Reading minibinder substitutions against a CBM2 domain-containing protein

The target is a CBM2 domain-containing protein from Actinomycetes: MTTVLDDINDAVKDYPTNYLTIEIIDVNWPGVAINDGEEVEFRFQVTNRGPLTMTDLSFKVEGRNGTEIKVSGAAAQWEDWHETRPGWFPDLNAHAGTTPVTWTGDPFLFRATNAFTTPRELVRVSVAGWQTTWDHMLTNHTEADPDLRGSYSSAVAVQ

The starting minibinder is: GIEEFLRKTRETLRARYEGKIYKVKDLLIEQEIDGTIHFWVLPEDPNGVILNFIPVEEVELLQ

Structure prediction before any mutation:
């Protein structure tokens, strides 16, 4: 009986890597250097290109290499990383057609805790969790572009 | 691909739970950040009574 679970596991375990694209967007910063305490706004955009509806999505938003992040909101605090709660981001319906299902998150801030000018990754966004059910599966999916499959995470880096 | 596999599996899959055989009305699949996948089964008895999602470890899956 574990064989059927193994087969289902094999079919879905790499779904985010194969079908989900995360892109950090709206970064209002030239990308060359950062000063200590400099605050930069960004968003991330997520696209579901596959036949499974993704629910209860959560993302890890991580400051890297001396970077802190802050969620939007008056009471927010600077953190080394933040995991969004289920429900913060909308469900990503299964893709059915030529236009993949895309959503853009609310803005975040990042800031350096030290000045630096050498290349390094500053922020990474990755999938922290998701769910699906058989009732959420689209049965007429056509894979849009197998060569442009998504990624499990996305990052902002100094060039 | 994946959708045809999952659809075909749904048609035949049953669950034995506490000595009784149920239709698998739905399967909840959850993936955590470390890639681990957890499964829950939603059993439906022959009278159409739907139980709760039950961890897959508590049932015996049958095809």
């Amino acid at each position: 009986m574990t064989t059927v679970l193994d087969d289902i596991n094999d079919a879905v375990k790499d779904y985010p890597t194969n079908y989900l694209t995360i892109e950090i967007i709206d970064v209002n910063w030239p990308g060359v250097a950062i000063n200590d305490g400099e605050e930069v706004e960004f968003r991330f955009q997520v696209t579901n290109r596959g036949p499974l509806t993704m629910t209860d999505l959560s993302f890890k938003v991580e400051g890297r290499n001396g970077t802190e992040i802050k969620v939007s909101g008056a009471a927010a605090q600077w953190e080394d990383w933040h995991e969004t709660r289920p429900g913060w981001f909308p469900d990503l319906n299964a893709h059915a057609g030529t236009t993949p299902v895309t959503w853009t998150g609310d803005p975040f801030l990042f800031r350096a805790t030290n000045a630096f000018t050498t290349p390094r990754e500053l922020v990474r966004v990755s999938v922290a969790g998701w769910q699906t059910t058989w009732d959420h599966m689209l049965t007429n999916h056509t894979e849009a572009d197998p060569d442009l499959r998504g990624s499990y995470s996305s990052a902002v880096a100094v060039q | 691909g994946i959708e045809e596999f999952l659809r075909k599996t749904r048609e035949t899959l049953r669950a034995r739970y506490e000595g009784k055989i149920y239709k698998v009305k739905d399967l909840l699949i959850e993936q955590e950040i470390d890639g681990t996948i957890h499964f829950w089964v939603l059993p439906e008895d022959p009278n159409g009574v739907i139980l709760n999602f039950i961890p897959v470890e508590e049932v015996e899956l049958l095809q």

Every structure and binding verdict here is computed, not measured.

Binder L62, in strand 5, has no steady target contact. With L to V at position 62, how does the mutant compare with the running best, for now the starting design? It is predicted to bind comparably. Valine makes no steady contact either. Only improvements are carried forward, so leucine stays.

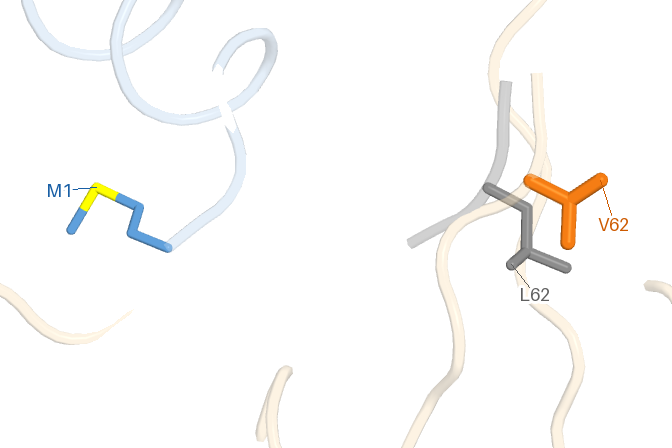
L to V at position 62 near target M1, with the old side chain gray, the new one orange and target residues blue. Each close-up shows one of several predicted models, with close polar atoms joined by dashes; a bond that most other predictions lack is treated as absent in the text.

Binder E60, in the same strand, also lacks a steady partner. Is the effect of E to R at position 60 on predicted affinity positive, negative or null? Null. Arginine also stays clear of the target, probably why the charge reversal is tolerated.

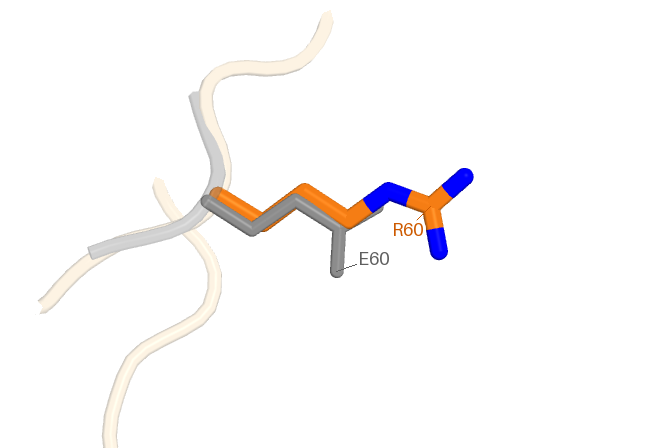
E to R at position 60, with no target residue close enough to draw.

Binder L6, in helix 1, touches target I8 and M137. Does L to F at position 6 make a better or a worse binder? Neither; predicted binding stays comparable. The ring keeps M137 and trades I8 for target V12, L52 and W134, apparently an even exchange.

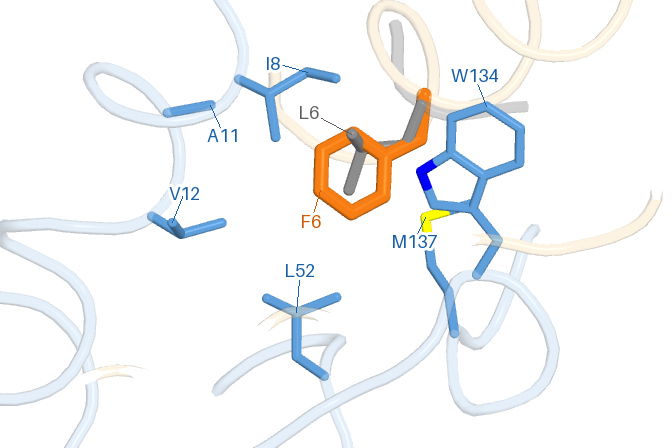
L to F at position 6, among target I8, V12, L52, W134 and M137.

Binder D26, in strand 3, hydrogen-bonds to the backbone of target W134 and D135, despite the latter's like charge. True or false: D to L at position 26 weakens binding? True, predicted binding is far weaker, and no reliable pose emerges. Leucine's side chain cannot form those bonds, a likely cause.

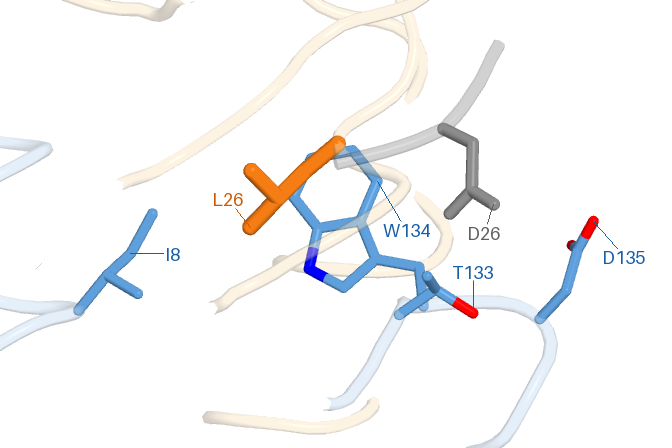
D to L at position 26, overlaid on the earlier pose beside target T133, W134 and D135.

Binder I33, in a loop, touches target K60 and A128 and shares a backbone hydrogen bond with A128. What does I to M at position 33 do to binding? Nothing notable is predicted. Methionine preserves these contacts, so a flexible hydrophobic chain seems to serve equally well.

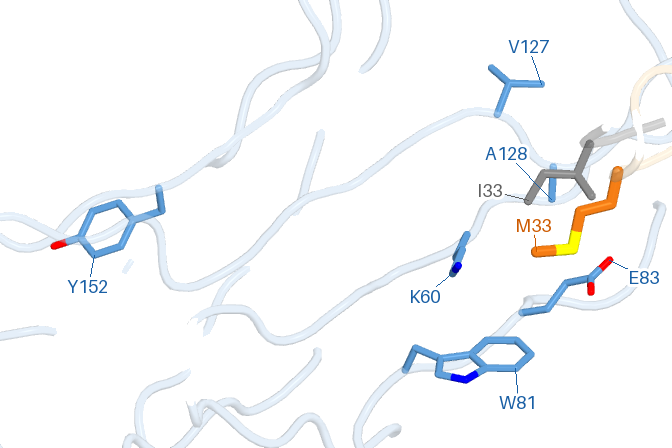
I to M at position 33, near target K60, W81, E83 and A128.

In strand 3, binder L27 touches target I8 and W134 and pairs with the W134 backbone, while binder E30 touches target Q131. After L to D at position 27 and E to M at position 30, how does binding compare? It is predicted to be far worse, with no dependable pose. Burying a charge at 27 is a plausible cause, but the two effects cannot be separated.

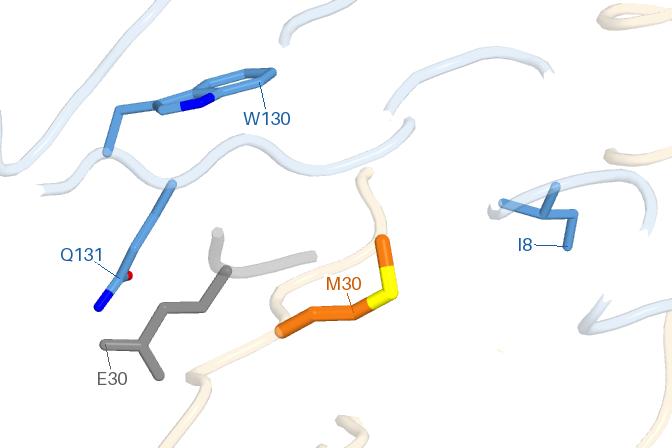
E to M at position 30, overlaid on the earlier pose near target I8, W130 and Q131.

Binder L62 has no regular target partner. Is the effect of L to F at position 62 positive, negative or null? Null for predicted affinity. The ring only grazes target M1, probably too lightly to matter.

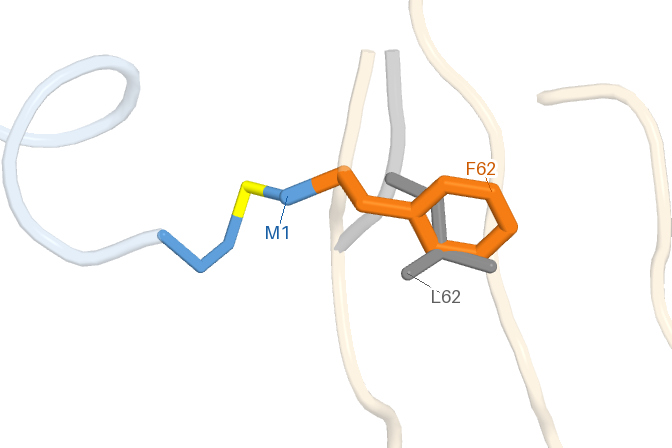
L to F at position 62, near target M1.

Binder L6 lies against target I8 and M137. Would you expect a better or a worse binder from L to E at position 6? Neither, by prediction. Glutamate touches target W134 and M137, perhaps using its carbon stem while its charge stays exposed.

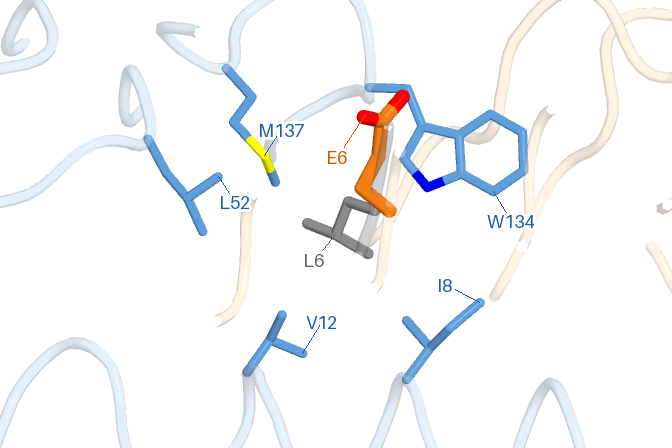
L to E at position 6, near target I8, W134 and M137.

Binder D26 bonds to the target backbone at W134 and D135. True or false: D to E at position 26 makes a weaker binder? False; modelled binding barely shifts. Glutamate rests against target T133 and D135 without those bonds. They are therefore not the whole story, and keeping a carboxylate may matter more.

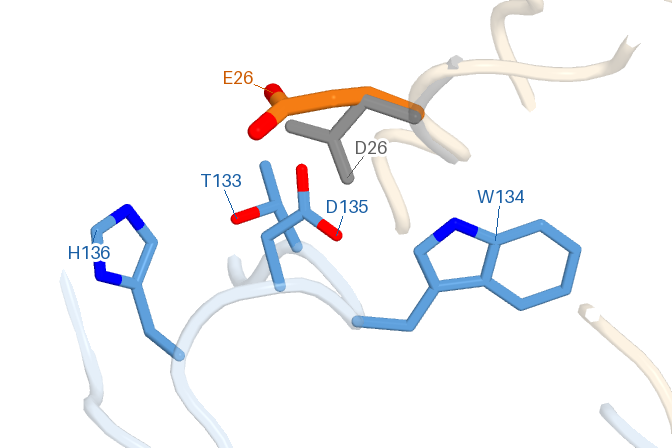
D to E at position 26, beside target T133, W134 and D135.

Binder L6 meets target I8 and M137, and binder I37, in strand 4, meets target N9, V12 and K13. What do L to E at position 6 and I to L at position 37 do together? Predicted binding holds steady. Glutamate again reaches target W134 and M137, and leucine keeps isoleucine's partners, suggesting a conservative swap.

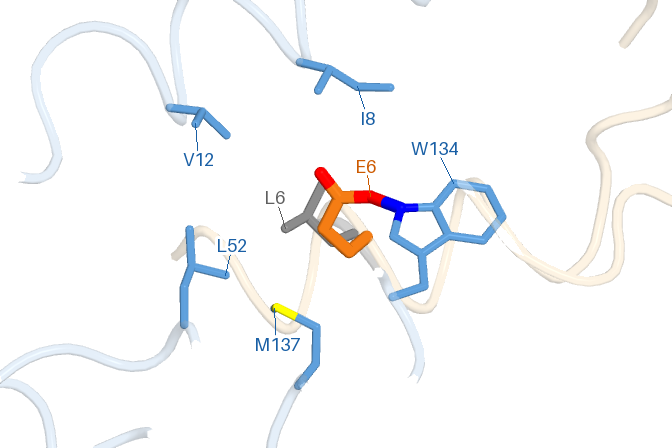
L to E at position 6 in the double mutant, near target I8, W134 and M137.

Binder I2, in helix 1, touches target A11, V12 and P51. Following I to F at position 2, how does the mutant compare with the running best? It is predicted to bind comparably. The ring meets target I8 and A11 while binder F5 loses both, so the two rings may compete for one surface.

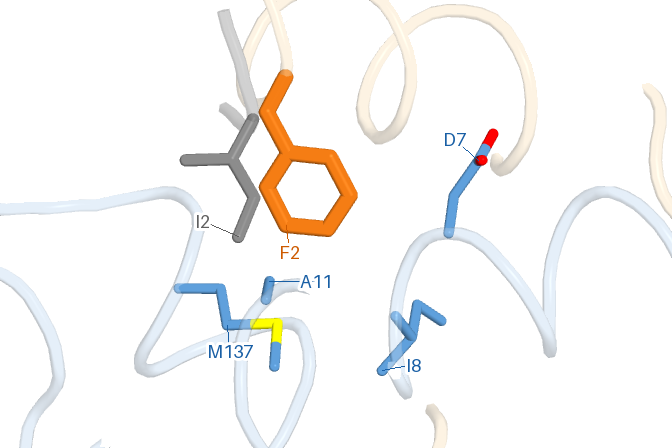
I to F at position 2, with the old binder overlaid on the new pose near target D7, I8 and A11.

Binder I33 contacts target K60 and A128. Is the effect of I to F at position 33 positive, negative or null? Negative: predicted affinity falls. Phenylalanine keeps the packing and backbone bond with A128 but loses K60. A rigid ring may fit here less well than isoleucine or methionine.

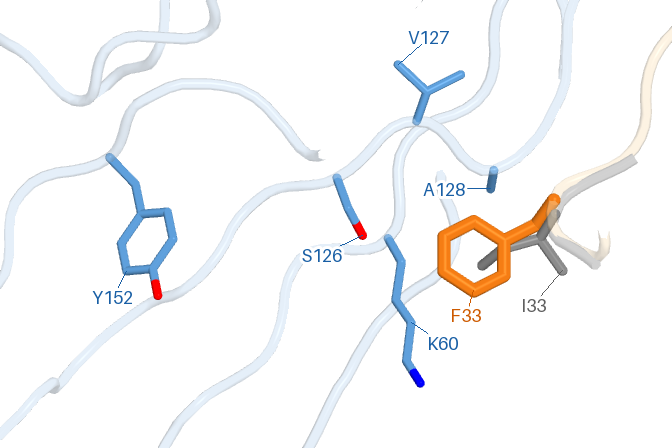
I to F at position 33, near target K60, V127 and A128.

Binder F5, in helix 1, rests on target D7, I8 and A11. Does F to L at position 5 give a better or a worse binder? A better one is predicted, and it becomes the running best. Leucine keeps D7 and I8, binder L6 gains target W134, and binder T9 gains target V4, though some contacts elsewhere disappear. The smaller side chain may let the helix settle more favorably.

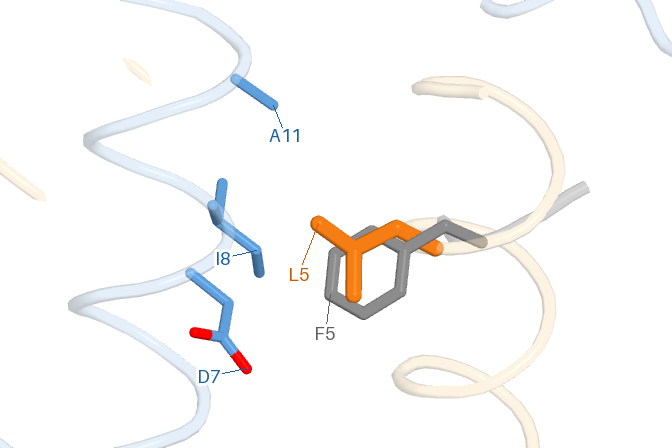
F to L at position 5, beside target D7, I8 and A11.

In helix 1, binder E3 touches target P51 and M137, and binder L6 now touches target I8, W134 and M137. True or false: E to Q at position 3 with L to M at position 6 weakens binding? False, predicted binding strengthens, and both substitutions join the running best. Methionine keeps leucine's partners, while glutamine adds target H141 and a hydrogen bond to the target L138 backbone. That bond may help, but neither substitution can be credited alone.

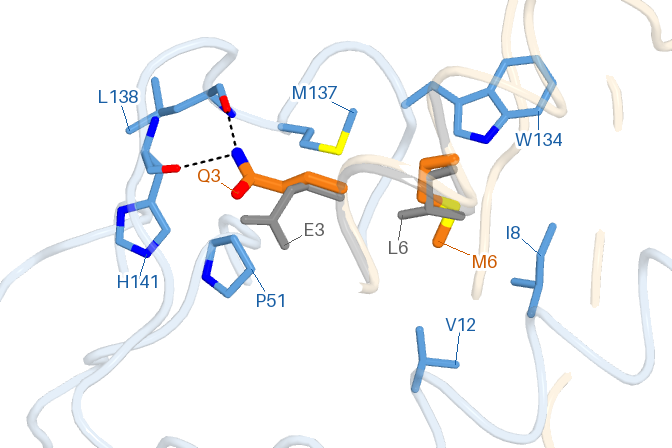
E to Q at position 3 and L to M at position 6, near target P51, W134, M137, L138 and H141.

Binder Q3 touches target P51, M137 and H141 and bonds to the L138 backbone. What does Q to S at position 3 do? It strengthens predicted binding and is carried forward. Serine exchanges those contacts for a hydrogen bond to target E143, and binder I2 gains target Y19. A small hydrogen-bond donor seems to suit this spot beside an acidic residue.

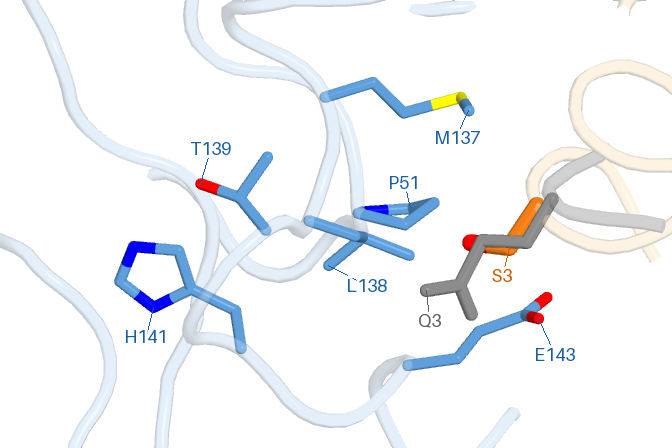
Q to S at position 3, near target P51, L138, H141 and E143.

Binder D26 still bonds to the backbone of target W134 and D135. After D to T at position 26, how does the mutant compare with the running best? It is predicted to bind far worse. Threonine touches target T133 and D135 without the bonds, and binder M6 loses target I8 and M137. Since glutamate is tolerated without those bonds, the missing carboxylate or threonine's branching may be responsible.

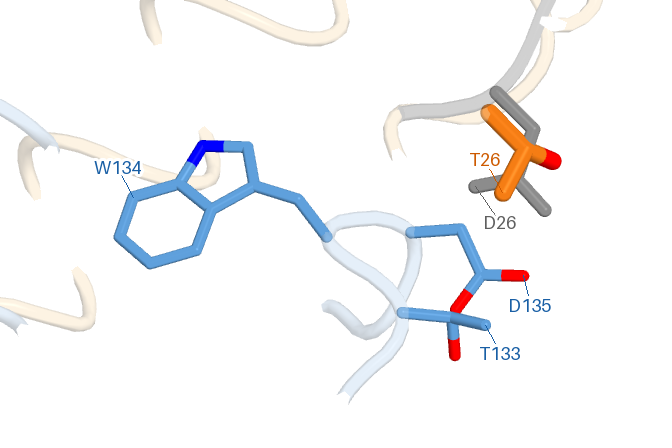
D to T at position 26, beside target T133, W134 and D135.

Binder D26 bonds to target W134 and D135, and binder L27 lies against W134, pairing with its backbone. Is the joint effect of D to Y at position 26 and L to W at position 27 positive, negative or null? Strongly negative for predicted affinity, and the binder cannot be placed reliably. Crowding by the rings or loss of the carboxylate could each explain it.

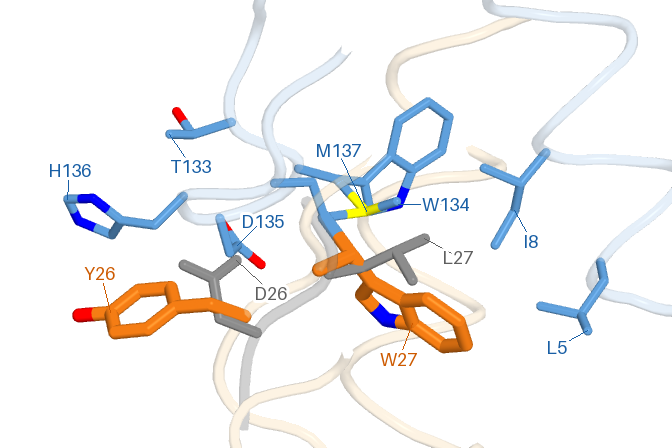
D to Y at position 26 and L to W at position 27, overlaid on the earlier pose near target I8, W134 and D135.

Binder L27 meets target W134 through both packing and a backbone bond. Does L to Q at position 27 make a better or a worse binder? A far worse one is predicted. There is no trustworthy pose to inspect, but a polar amide probably suits this hydrophobic site poorly, as aspartate may in the earlier double mutant.

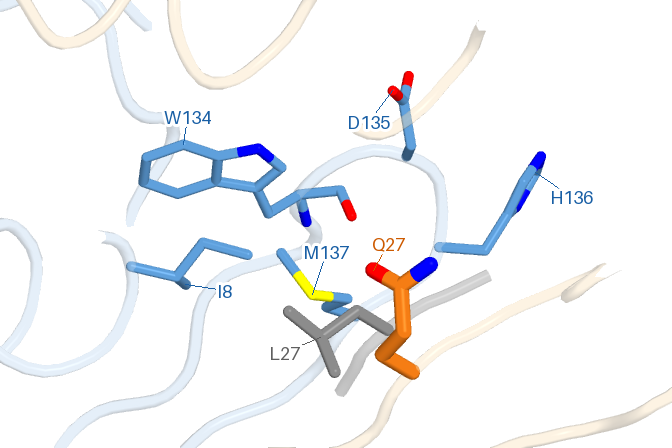
L to Q at position 27, overlaid on the earlier pose near target I8, W134 and M137.

Binder R10, in helix 1, leans on target W134 and forms a salt bridge with target D135. True or false: R to S at position 10 weakens binding? True, predicted binding weakens. Serine still touches W134, so the lost salt bridge is the likely cost.

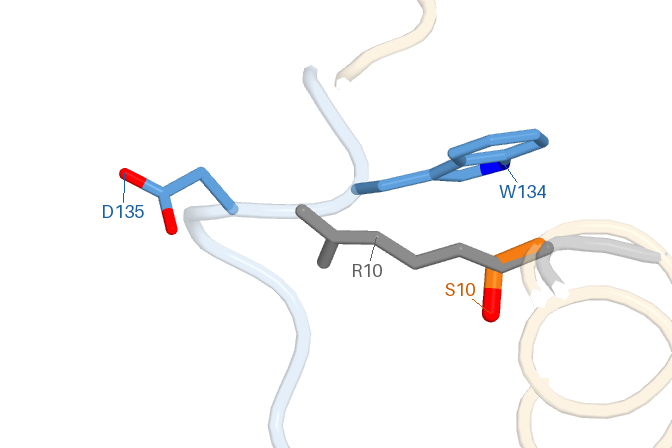
R to S at position 10, beside target W134 and D135.

The overall best carries E to S at position 3, F to L at position 5 and L to M at position 6. Its interface is modelled with confidence, and it is predicted to bind far better than the start.

Its sequence is: GISELMRKTRETLRARYEGKIYKVKDLLIEQEIDGTIHFWVLPEDPNGVILNFIPVEEVELLQ

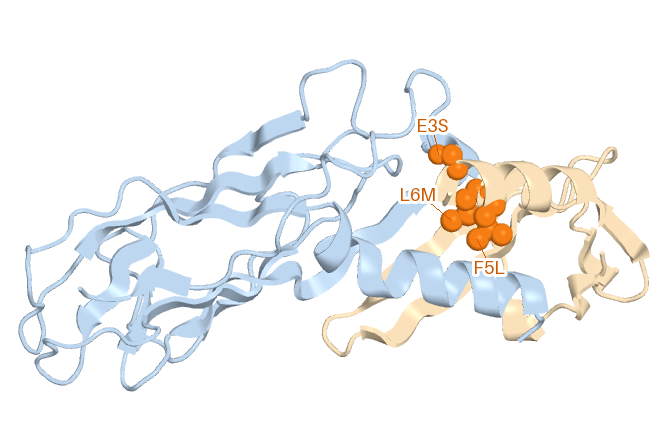
The final complex, with the target pale blue, the binder pale orange and side chains that differ from the start as orange spheres.

The predictions favor a binder that pairs its backbone at positions 27, 29, 31 and 33 with target W134, T132, W130 and A128. Along that stretch they favor an acidic side chain at 26, leucine at 27, and isoleucine or methionine at 33. In binder helix 1 they favor a small polar serine at 3 for target E143, leucine over phenylalanine at 5 beside target I8, and arginine at 10 for target D135. Binder position 6, facing target W134 and M137, accepts varied side chains, and the substitutions tried at 2, 37, 60 and 62 matter little. The predictions argue against leucine or threonine at 26, a polar residue at 27, large rings at 26 and 27 together, phenylalanine at 33, and giving up the salt bridge at 10.